# Fitting a minibinder to a plant thioredoxin

A phenylalanine sat on a helix of the target, thioredoxin H2-like isoform X1 from Erigeron canadensis, with a leucine beside it and an aspartate one turn away. A helical minibinder of 63 residues was modelled against this site.

Target sequence: MGGWFSRPDDDEDDDQDYKRFHSVSGWQLHFNEFKESDQLMVVFFSARWSDSCFLIQSHFAALASKYPDVDFVKIDVDELKDVKREFNVQAMPTFVFIKRGEEKARIVGVKDDLEKEIKNHI

Starting binder: NEEEFYFDDEFLEIIKEAFKDNPDQRKRYVRVFKKAKEIGNPELFEAFVKQIKKEIKRLKREQ

Computed backbone of the complex, before any changes:
Amino acid sequence: MGGWFSRPDDDEDDDQDYKRFHSVSGWQLHFNEFKESDQLMVVFFSARWSDSCFLIQSHFAALASKYPDVDFVKIDVDELKDVKREFNVQAMPTFVFIKRGEEKARIVGVKDDLEKEIKNHI
Amino acid sequence: NEEEFYFDDEFLEIIKEAFKDNPDQRKRYVRVFKKAKEIGNPELFEAFVKQIKKEIKRLKREQ
């Protein structure tokens, strides 16, 4: 009697509404595809050592669930150093707001206006 | 915001007990929880608390 199969927990990342990339090429492909869309992209530059990133990550995830028409992306700055450099990111967290491949706004730190900035661009 | 003040000390002790077997993680959650209180942003704090509760549930399932 085979019975009940539980889904494997080792497929992990399915419970997050934001995207992550582990290679520059994967990120570049996604970024270039998104240039043709009117959809807002919010890029969260994060570092594992930063307590401020650790703190705000849950708020970022909650916003990703609240705004399913917005493309939320998390970039680990130590894993993807070239992306950090390309965006001239100097402090973590940094949130970059992009439409059609163009930066529209930037927030540095754990300020409480992240959702307000999202609303300004949708 | 007196209602948020009412829960802080109790929740901090819940964090300490839940992560007692993970000292580095416990230290970080305690430190960041205190930082979240200091910042005073209700939505940020609430999202962080929800994440803590989710992690506590995950730890219980793994026992």
């Amino acid at each position: 009697m085979g019975g009940w199969f539980s889904r494997p927990d080792d497929d992990e990342d399915d419970d997050q509404d934001y995207k992550r990339f582990h290679s520059v090429s994967g990120w570049q492909l996604h970024f270039n595809e998104f240039k043709e869309s009117d959809q807002l992209m919010v890029v969260f530059f994060s570092a594992r050592w930063s307590d401020s990133c650790f703190l705000i990550q849950s708020h970022f995830a909650a916003l990703a669930s609240k705004y399913p028409d917005v493309d939320f992306v998390k970039i680990d700055v130590d894993e993807l150093k070239d992306v950090k450099r390309e965006f001239n990111v100097q402090a973590m967290p940094t949130f970059v707001f992009i439409k059609r491949g163009e930066e529209k706004a930037r927030i540095v730190g754990v300020k409480d206006d992240l959702e307000k900035e999202i609303k300004n661009h949708i | 915001n007196e209602e948020e003040f009412y829960f802080d000390d109790e929740f901090l002790e819940i964090i300490k007990e839940a992560f007692k077997d993970n000292p580095d993680q416990r230290k970080r959650y305690v430190r960041v929880f205190k930082k979240a209180k200091e910042i005073g942003n209700p939505e940020l704090f609430e999202a962080f608390v929800k994440q803590i509760k989710k992690e506590i549930k995950r730890l219980k399932r793994e026992q």

Every structure and binding outcome described here came from computation, not from experiment.

The binder's second helix lay against target D51, S52, F54 and L55, while its third extended the interface to I56, S58 and H59. Each trial made substitutions in the working design, the best binder so far, and they were carried forward only where stated.

## Trial 1

K35R+A36I+L44Y+A47N altered both contacting helices. Binder K35 had hydrogen-bonded to target S52, while A36, L44 and A47 lay along the target helix from L55 to H59. The modelled interaction got much weaker. The new side chains kept those partners, but the binder shifted and its F48 left target L55. Added bulk may have prevented a close fit.

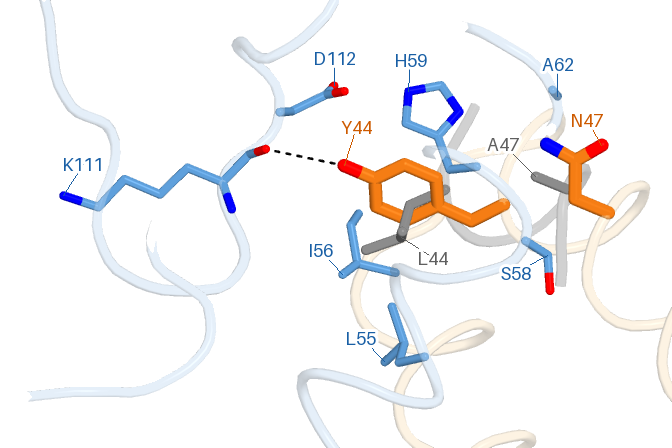
L44Y and A47N, with old side chains in gray and new in orange, near target L55, S58, H59 and K111 in blue. Dashes in these pictures mark polar contacts in a single prediction; the text goes by what most predictions agree on, which may be fewer bonds.

## Trial 2

Before R28D+N41H+F48L, binder R28 formed a salt bridge with target D51, hydrogen-bonded to the backbone of R48 and S50, and rested on F54. Binder F48 touched target F54 and L55, and loop residue N41 had no steady partner. The substitutions were predicted to weaken binding greatly. No reliable binding mode emerged, plausibly because an acid now faced target D51.

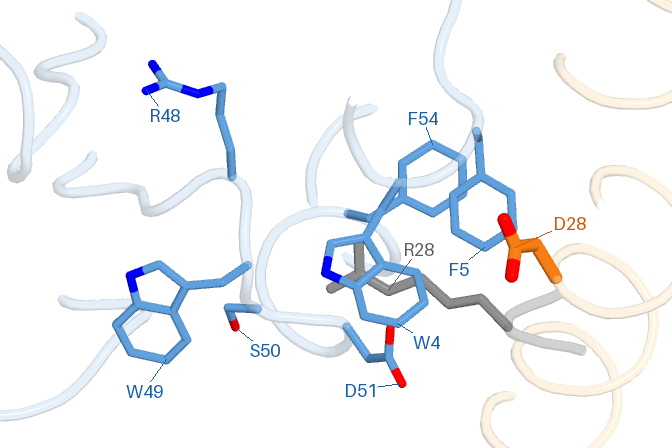
R28D beside target R48, S50, D51 and F54.

## Trial 3

R28E+K35E reversed the helix 2 charges that had met target D51 and S52. This was expected to reduce affinity. The binder adopted a different orientation, with E28 against target D51 and S52, and E35 against target K111. Charge repulsion probably disfavored the original arrangement.

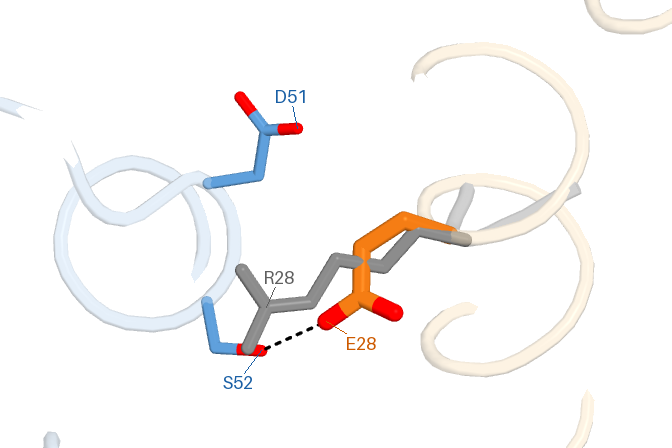
R28E near target D51 and S52, with the old binder superimposed on the new pose.

## Trial 4

R31N+A36L+L44T+F48S replaced an arginine paired with target D51 and nonpolar side chains surrounding target L55. Predicted binding weakened. In the shifted complex, binder N31 hydrogen-bonded to target D51, T44 to H59 through its own backbone, and S48 to the backbone of L55. These bonds apparently did not repay the lost salt bridge and hydrophobic packing.

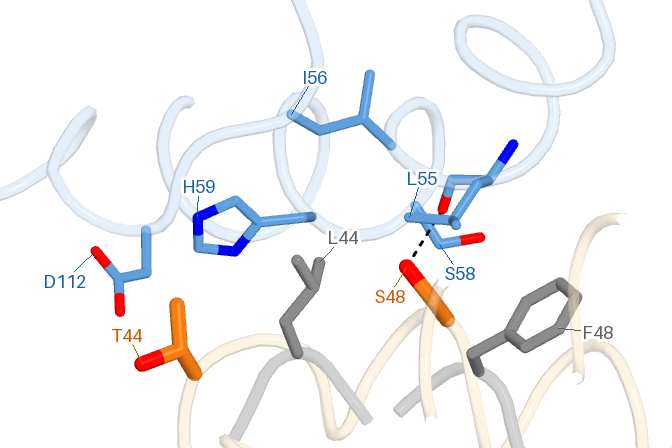
L44T and F48S near target L55, H59 and D112, with the old binder overlaid on the new pose.

## Trial 5

R31W+N41Y+E43L+L44A changed binder R31, which paired with target D51, the unengaged N41, E43 near target E115, and L44 against target L55, I56 and H59. Expected affinity fell sharply. The binder could not be placed with confidence, perhaps because it had lost both a salt bridge and the leucine's packing.

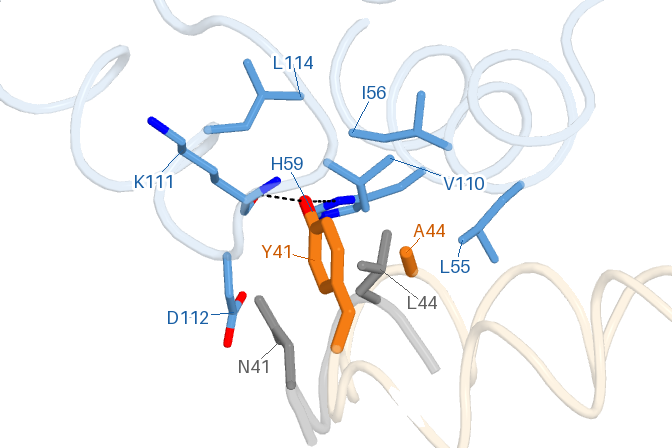
N41Y and L44A near target L55, I56, H59 and D112.

## Trial 6

Of the residues changed by D9P+Q25K+Q51H, only binder Q51 had a steady contact, with target S58. The modelled interaction got stronger, and the substitutions entered the working design. The binder shifted, its K25 forming a salt bridge with target D10 and its H51 resting on target D11, while its P9 made no steady contact. Engaging this acidic N-terminal stretch probably helped, although binder R58 now approached the like-charged target R7.

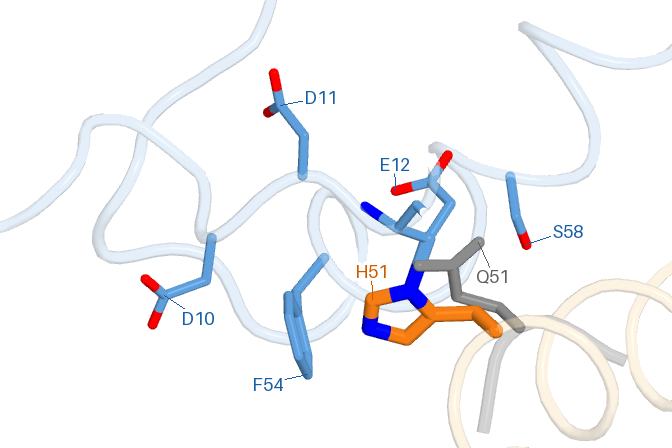
Q51H among target D10, D11, F54 and S58.

## Trial 7

K25N+E43L+H51Y replaced the partners of target D10 and D11, along with the glutamate near target E115. The set was predicted to weaken binding substantially. Binder N25 had no steady partner, Y51 lay on target F54, and L43 only grazed target H59. Releasing the acidic stretch seemingly outweighed any relief from repulsion.

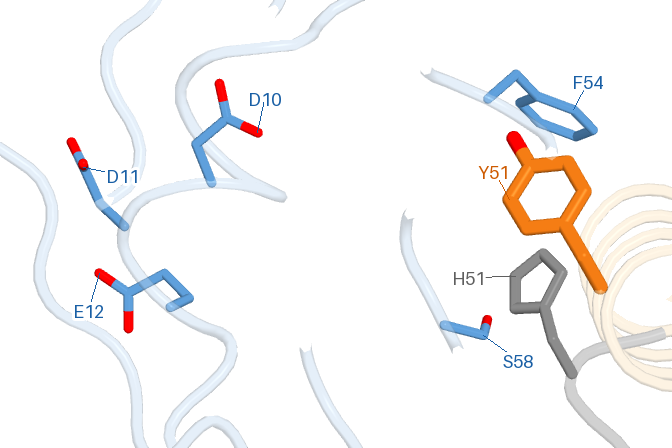
H51Y with target D10, D11, F54 and S58.

## Trial 8

In K35R+A36D+E43K+R58Q, the outgoing residues had been next to target S52, L55, E115 and R7, respectively. A large loss of affinity was predicted, and no dependable complex was found. Pressing an aspartate against the nonpolar target L55 was one plausible cause, since burying a charge is costly.

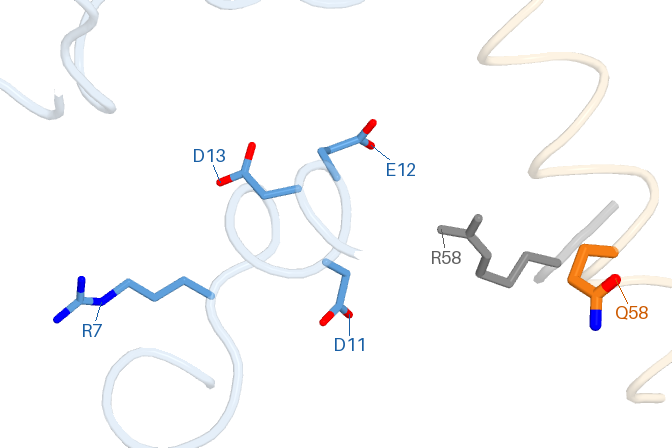
R58Q near target R7, D11, E12 and D13.

## Trial 9

R31Y+A47E+E55P altered the binder's salt bridge to target D51, its alanine against target S58 and H59, and a glutamate that brushed target D10. Computed binding became far weaker, leaving the binder's position uncertain. Besides the lost charge pair, proline may have disrupted helix 3, as it cannot donate a backbone hydrogen bond.

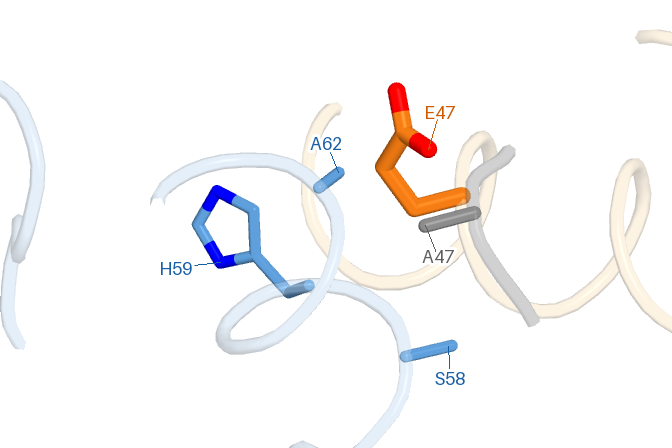
A47E beside target S58, H59 and A62.

## Trial 10

K25N+R28K+R31K+A47S exchanged both arginines at target D51 for lysine and changed the partners of target D10, S58 and H59. The modelled interaction weakened markedly. The binder shifted, and its K31 kept a salt bridge, but K28 retained only target F54 and N25 lost target D10. Binder S47 added a backbone hydrogen bond to target S58. Lysine at position 28 probably could not reproduce the bonding of arginine's broad guanidinium group.

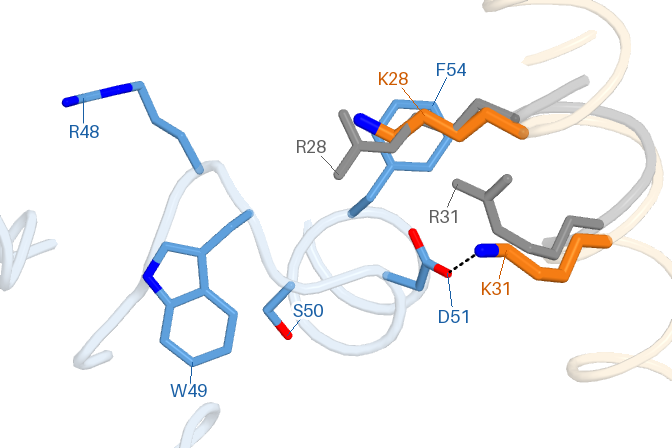
R28K and R31K facing target R48, S50, D51 and F54.

## Trial 11

A36Y+K54F put aromatic rings where binder A36 had touched target L55 and binder K54 had formed a salt bridge with target D13. The pair was expected to reduce affinity severely. No convincing placement remained. Crowding at target L55 and loss of the charge pair were both possible causes.

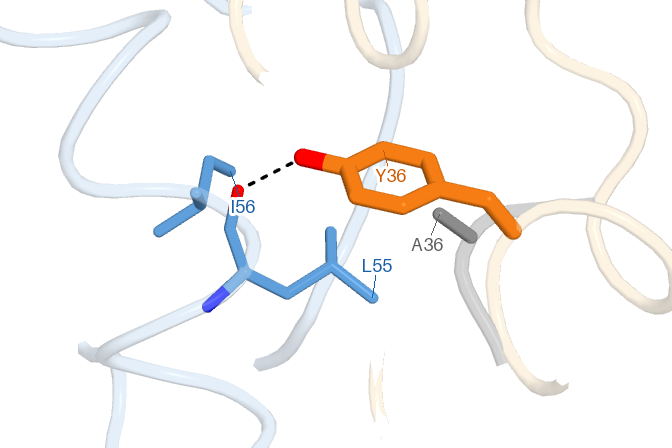
A36Y next to target L55 and I56.

## Trial 12

A36S+I39S+H51V changed residues resting on target L55, V110 and D11, respectively. The modelled interaction got weaker. Binder S36 still touched L55, but S39 lost V110 and V51 merely skimmed target S58. Bonds from binder K25 and K35 also disappeared, suggesting a looser hold at both edges of the site.

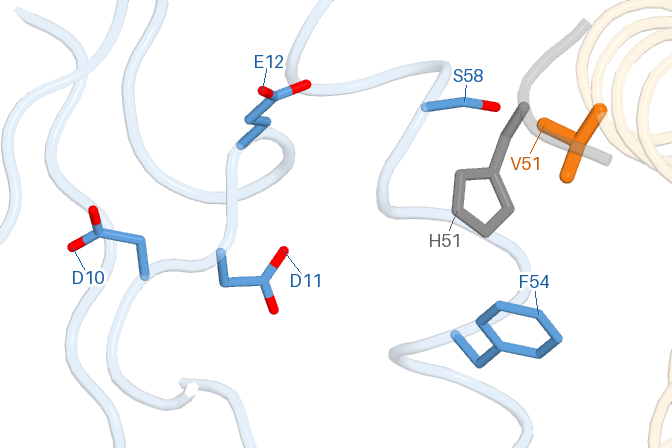
H51V near target D11, F54 and S58.

## Trial 13

N41E+L44I changed an unengaged loop residue and the leucine lying on target L55, I56 and H59. The pair was predicted to strengthen binding and joined the working design. Binder I44 kept the leucine's partners and also reached target V110 and K111. Binder E41 touched target D112 despite their like charges, and K25 lost its bridge to target D10. The broader packing of isoleucine was the likelier benefit, though it was not tested alone.

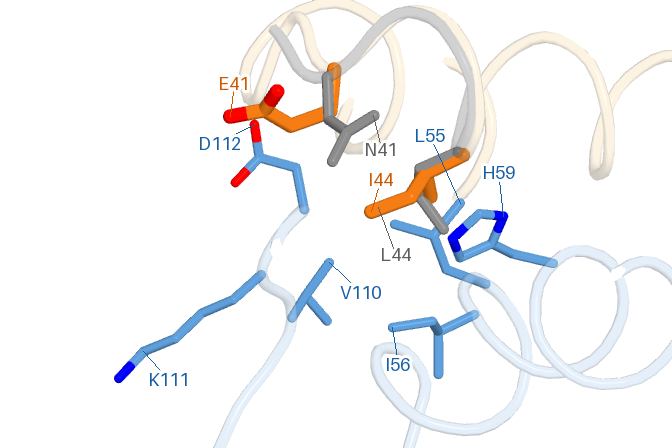
L44I and N41E with target L55, I56, H59, V110, K111 and D112.

## Trial 14

K35S+A47E+F48L replaced the lysine bonded to target S52, the alanine against target S58 and H59, and the ring on target F54 and L55. Expected affinity declined. Binder E47 additionally reached target A62, but S35 and L48 made only glancing contacts, I44 left target L55, and K54 lost its salt bridge. Thinner coverage of the hydrophobic center was a likely reason.

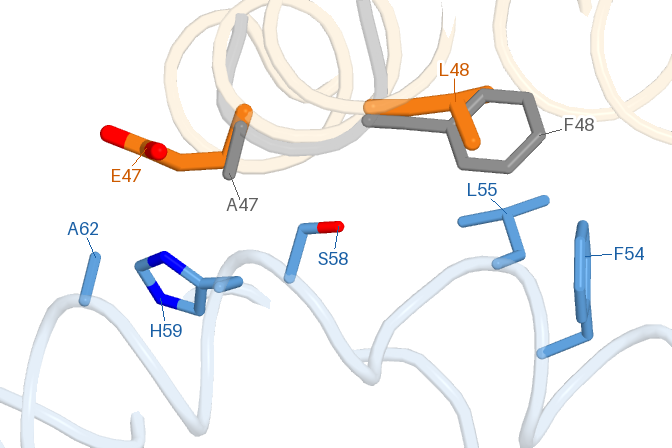
A47E and F48L opposite target F54, L55, S58, H59 and A62.

## Trial 15

Among the residues altered by E41S+K50R+K60L, only binder E41 had a steady partner, target D112. Predicted binding was essentially unchanged, and the working design stayed as it was. Binder S41 hydrogen-bonded to D112 and K35 gained target L55, while I44 lost target V110. These effects may have cancelled.

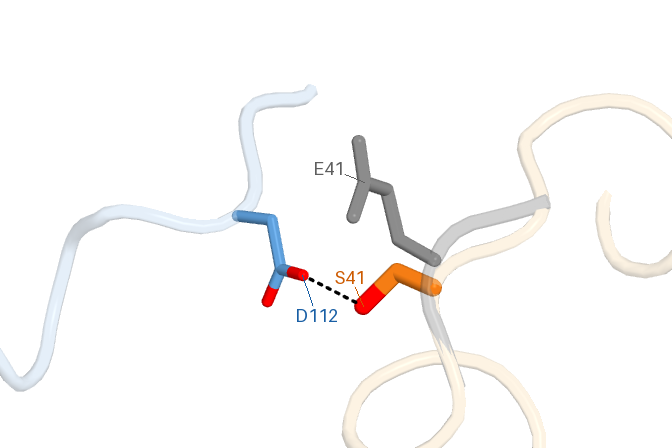
E41S beside target D112.

## Trial 16

R28Y+V32L+K54A replaced the arginine bonded to target R48, S50 and D51, the valine on target D51, F54 and L55, and the lysine paired with target D13. The modelled interaction became much weaker. As the binder shifted, its Y28 settled on target F5, L32 kept the valine's partners, and A54 had none. Losing the salt bridges and backbone hydrogen bonds probably explained the drop.

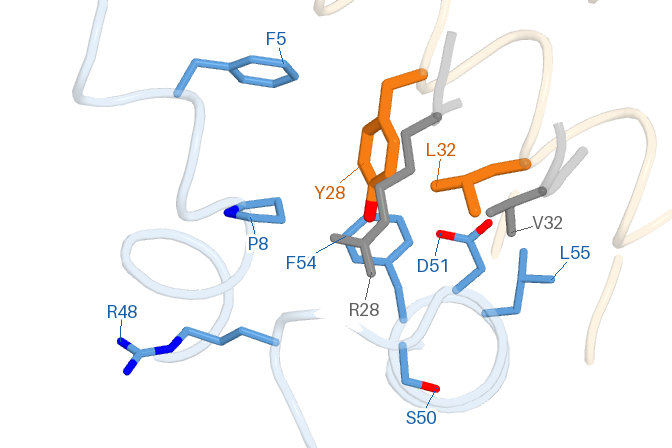
R28Y and V32L among target F5, R48, S50, D51, F54 and L55.

## Trial 17

Y29R+R31Y swapped a tyrosine that touched target F54 with an arginine that paired with target D51. This was expected to reduce affinity greatly, and the complex had no well-defined geometry. Composition was unchanged, which suggested that the placement of ring and charge mattered.

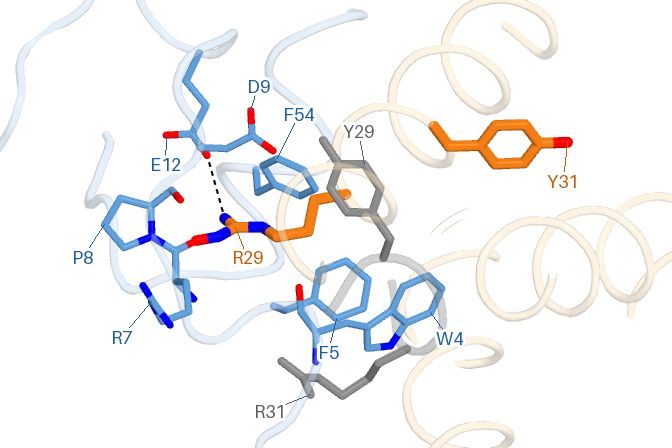
Y29R and R31Y with target W4, F5, R7 and F54.

## Trial 18

Before K35L+A36G+K54R+E55Q, binder K35 bonded to target S52, A36 touched target L55, K54 paired with target D13, and E55 had no steady contact. The substitutions were expected to enhance affinity and were carried forward. Binder L35 covered target D51 and L55, while G36 scarcely met L55. Binder R54 lay against D13 and kept the salt bridge, and Q55 hydrogen-bonded to the backbone of target D11. Better nonpolar coverage and a closer hold on the acidic stretch could both have contributed.

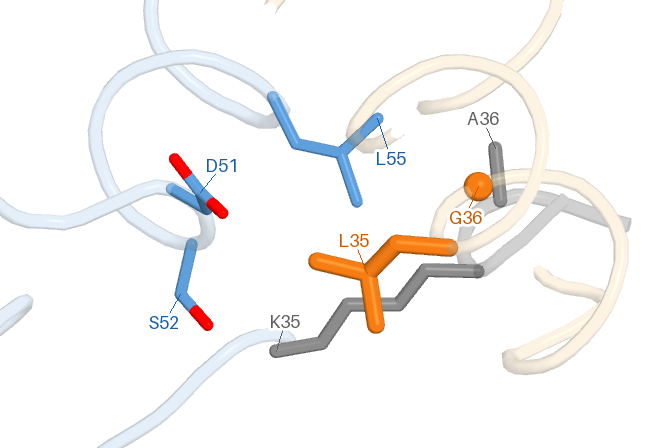
K35L and A36G beside target D51, S52 and L55.

## Trial 19

P42Q+R58K changed a helix 3 proline without a steady partner and an arginine that grazed target D10. Predicted affinity held about level, so the working design was retained. Binder Q42 remained unengaged, and K58 formed a salt bridge with target D14. The contacts did not explain why this brought no gain.

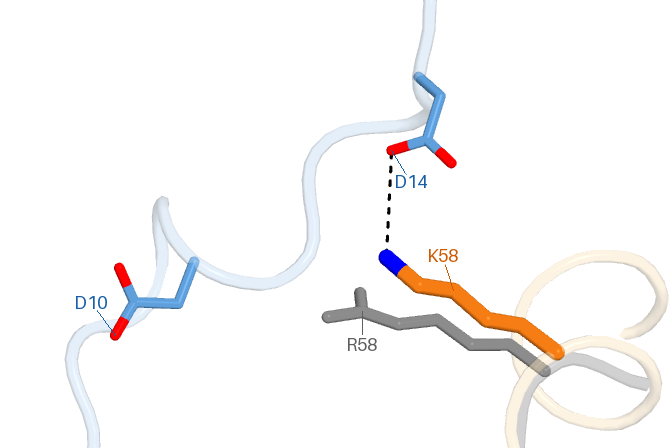
R58K near target D10 and D14.

## The final design and what the target wanted

The best design came from trial 18 and carried D9P+Q25K+Q51H, N41E+L44I and K35L+A36G+K54R+E55Q. It was predicted to bind far more strongly than the starting binder. In its confidently modelled interface, binder K25 paired with target D11.

Final binder: NEEEFYFDPEFLEIIKEAFKDNPDKRKRYVRVFKLGKEIGEPEIFEAFVKHIKRQIKRLKREQ

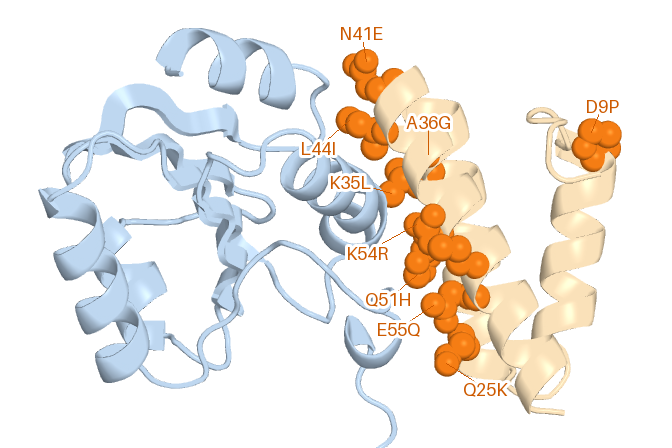
The final complex, with the target in pale blue, the binder in pale orange and side chains that differ from the start as orange spheres.

Because substitutions always came in groups, the preferences at single positions were inferences. Around target D51, the predictions favored arginine at binder positions 28 and 31, with R28 also bonding to the neighboring target backbone. Over target F54 and L55, they favored a hydrophobic surface built from binder Y29, V32, L35 and F48, extended toward target V110 by I39 and I44. Small residues suited the close approaches: glycine or alanine at binder position 36, and alanine at 47. Along the target's acidic N-terminal stretch, the favored binder side chains were basic at 25 and 54, histidine at 51 and glutamine at 55.

The predictions disfavored combinations that replaced binder R28 or R31, even with lysine, put larger or more polar groups at 36 or 47, shrank the side chain at 44, or removed the aromatic ring at 48.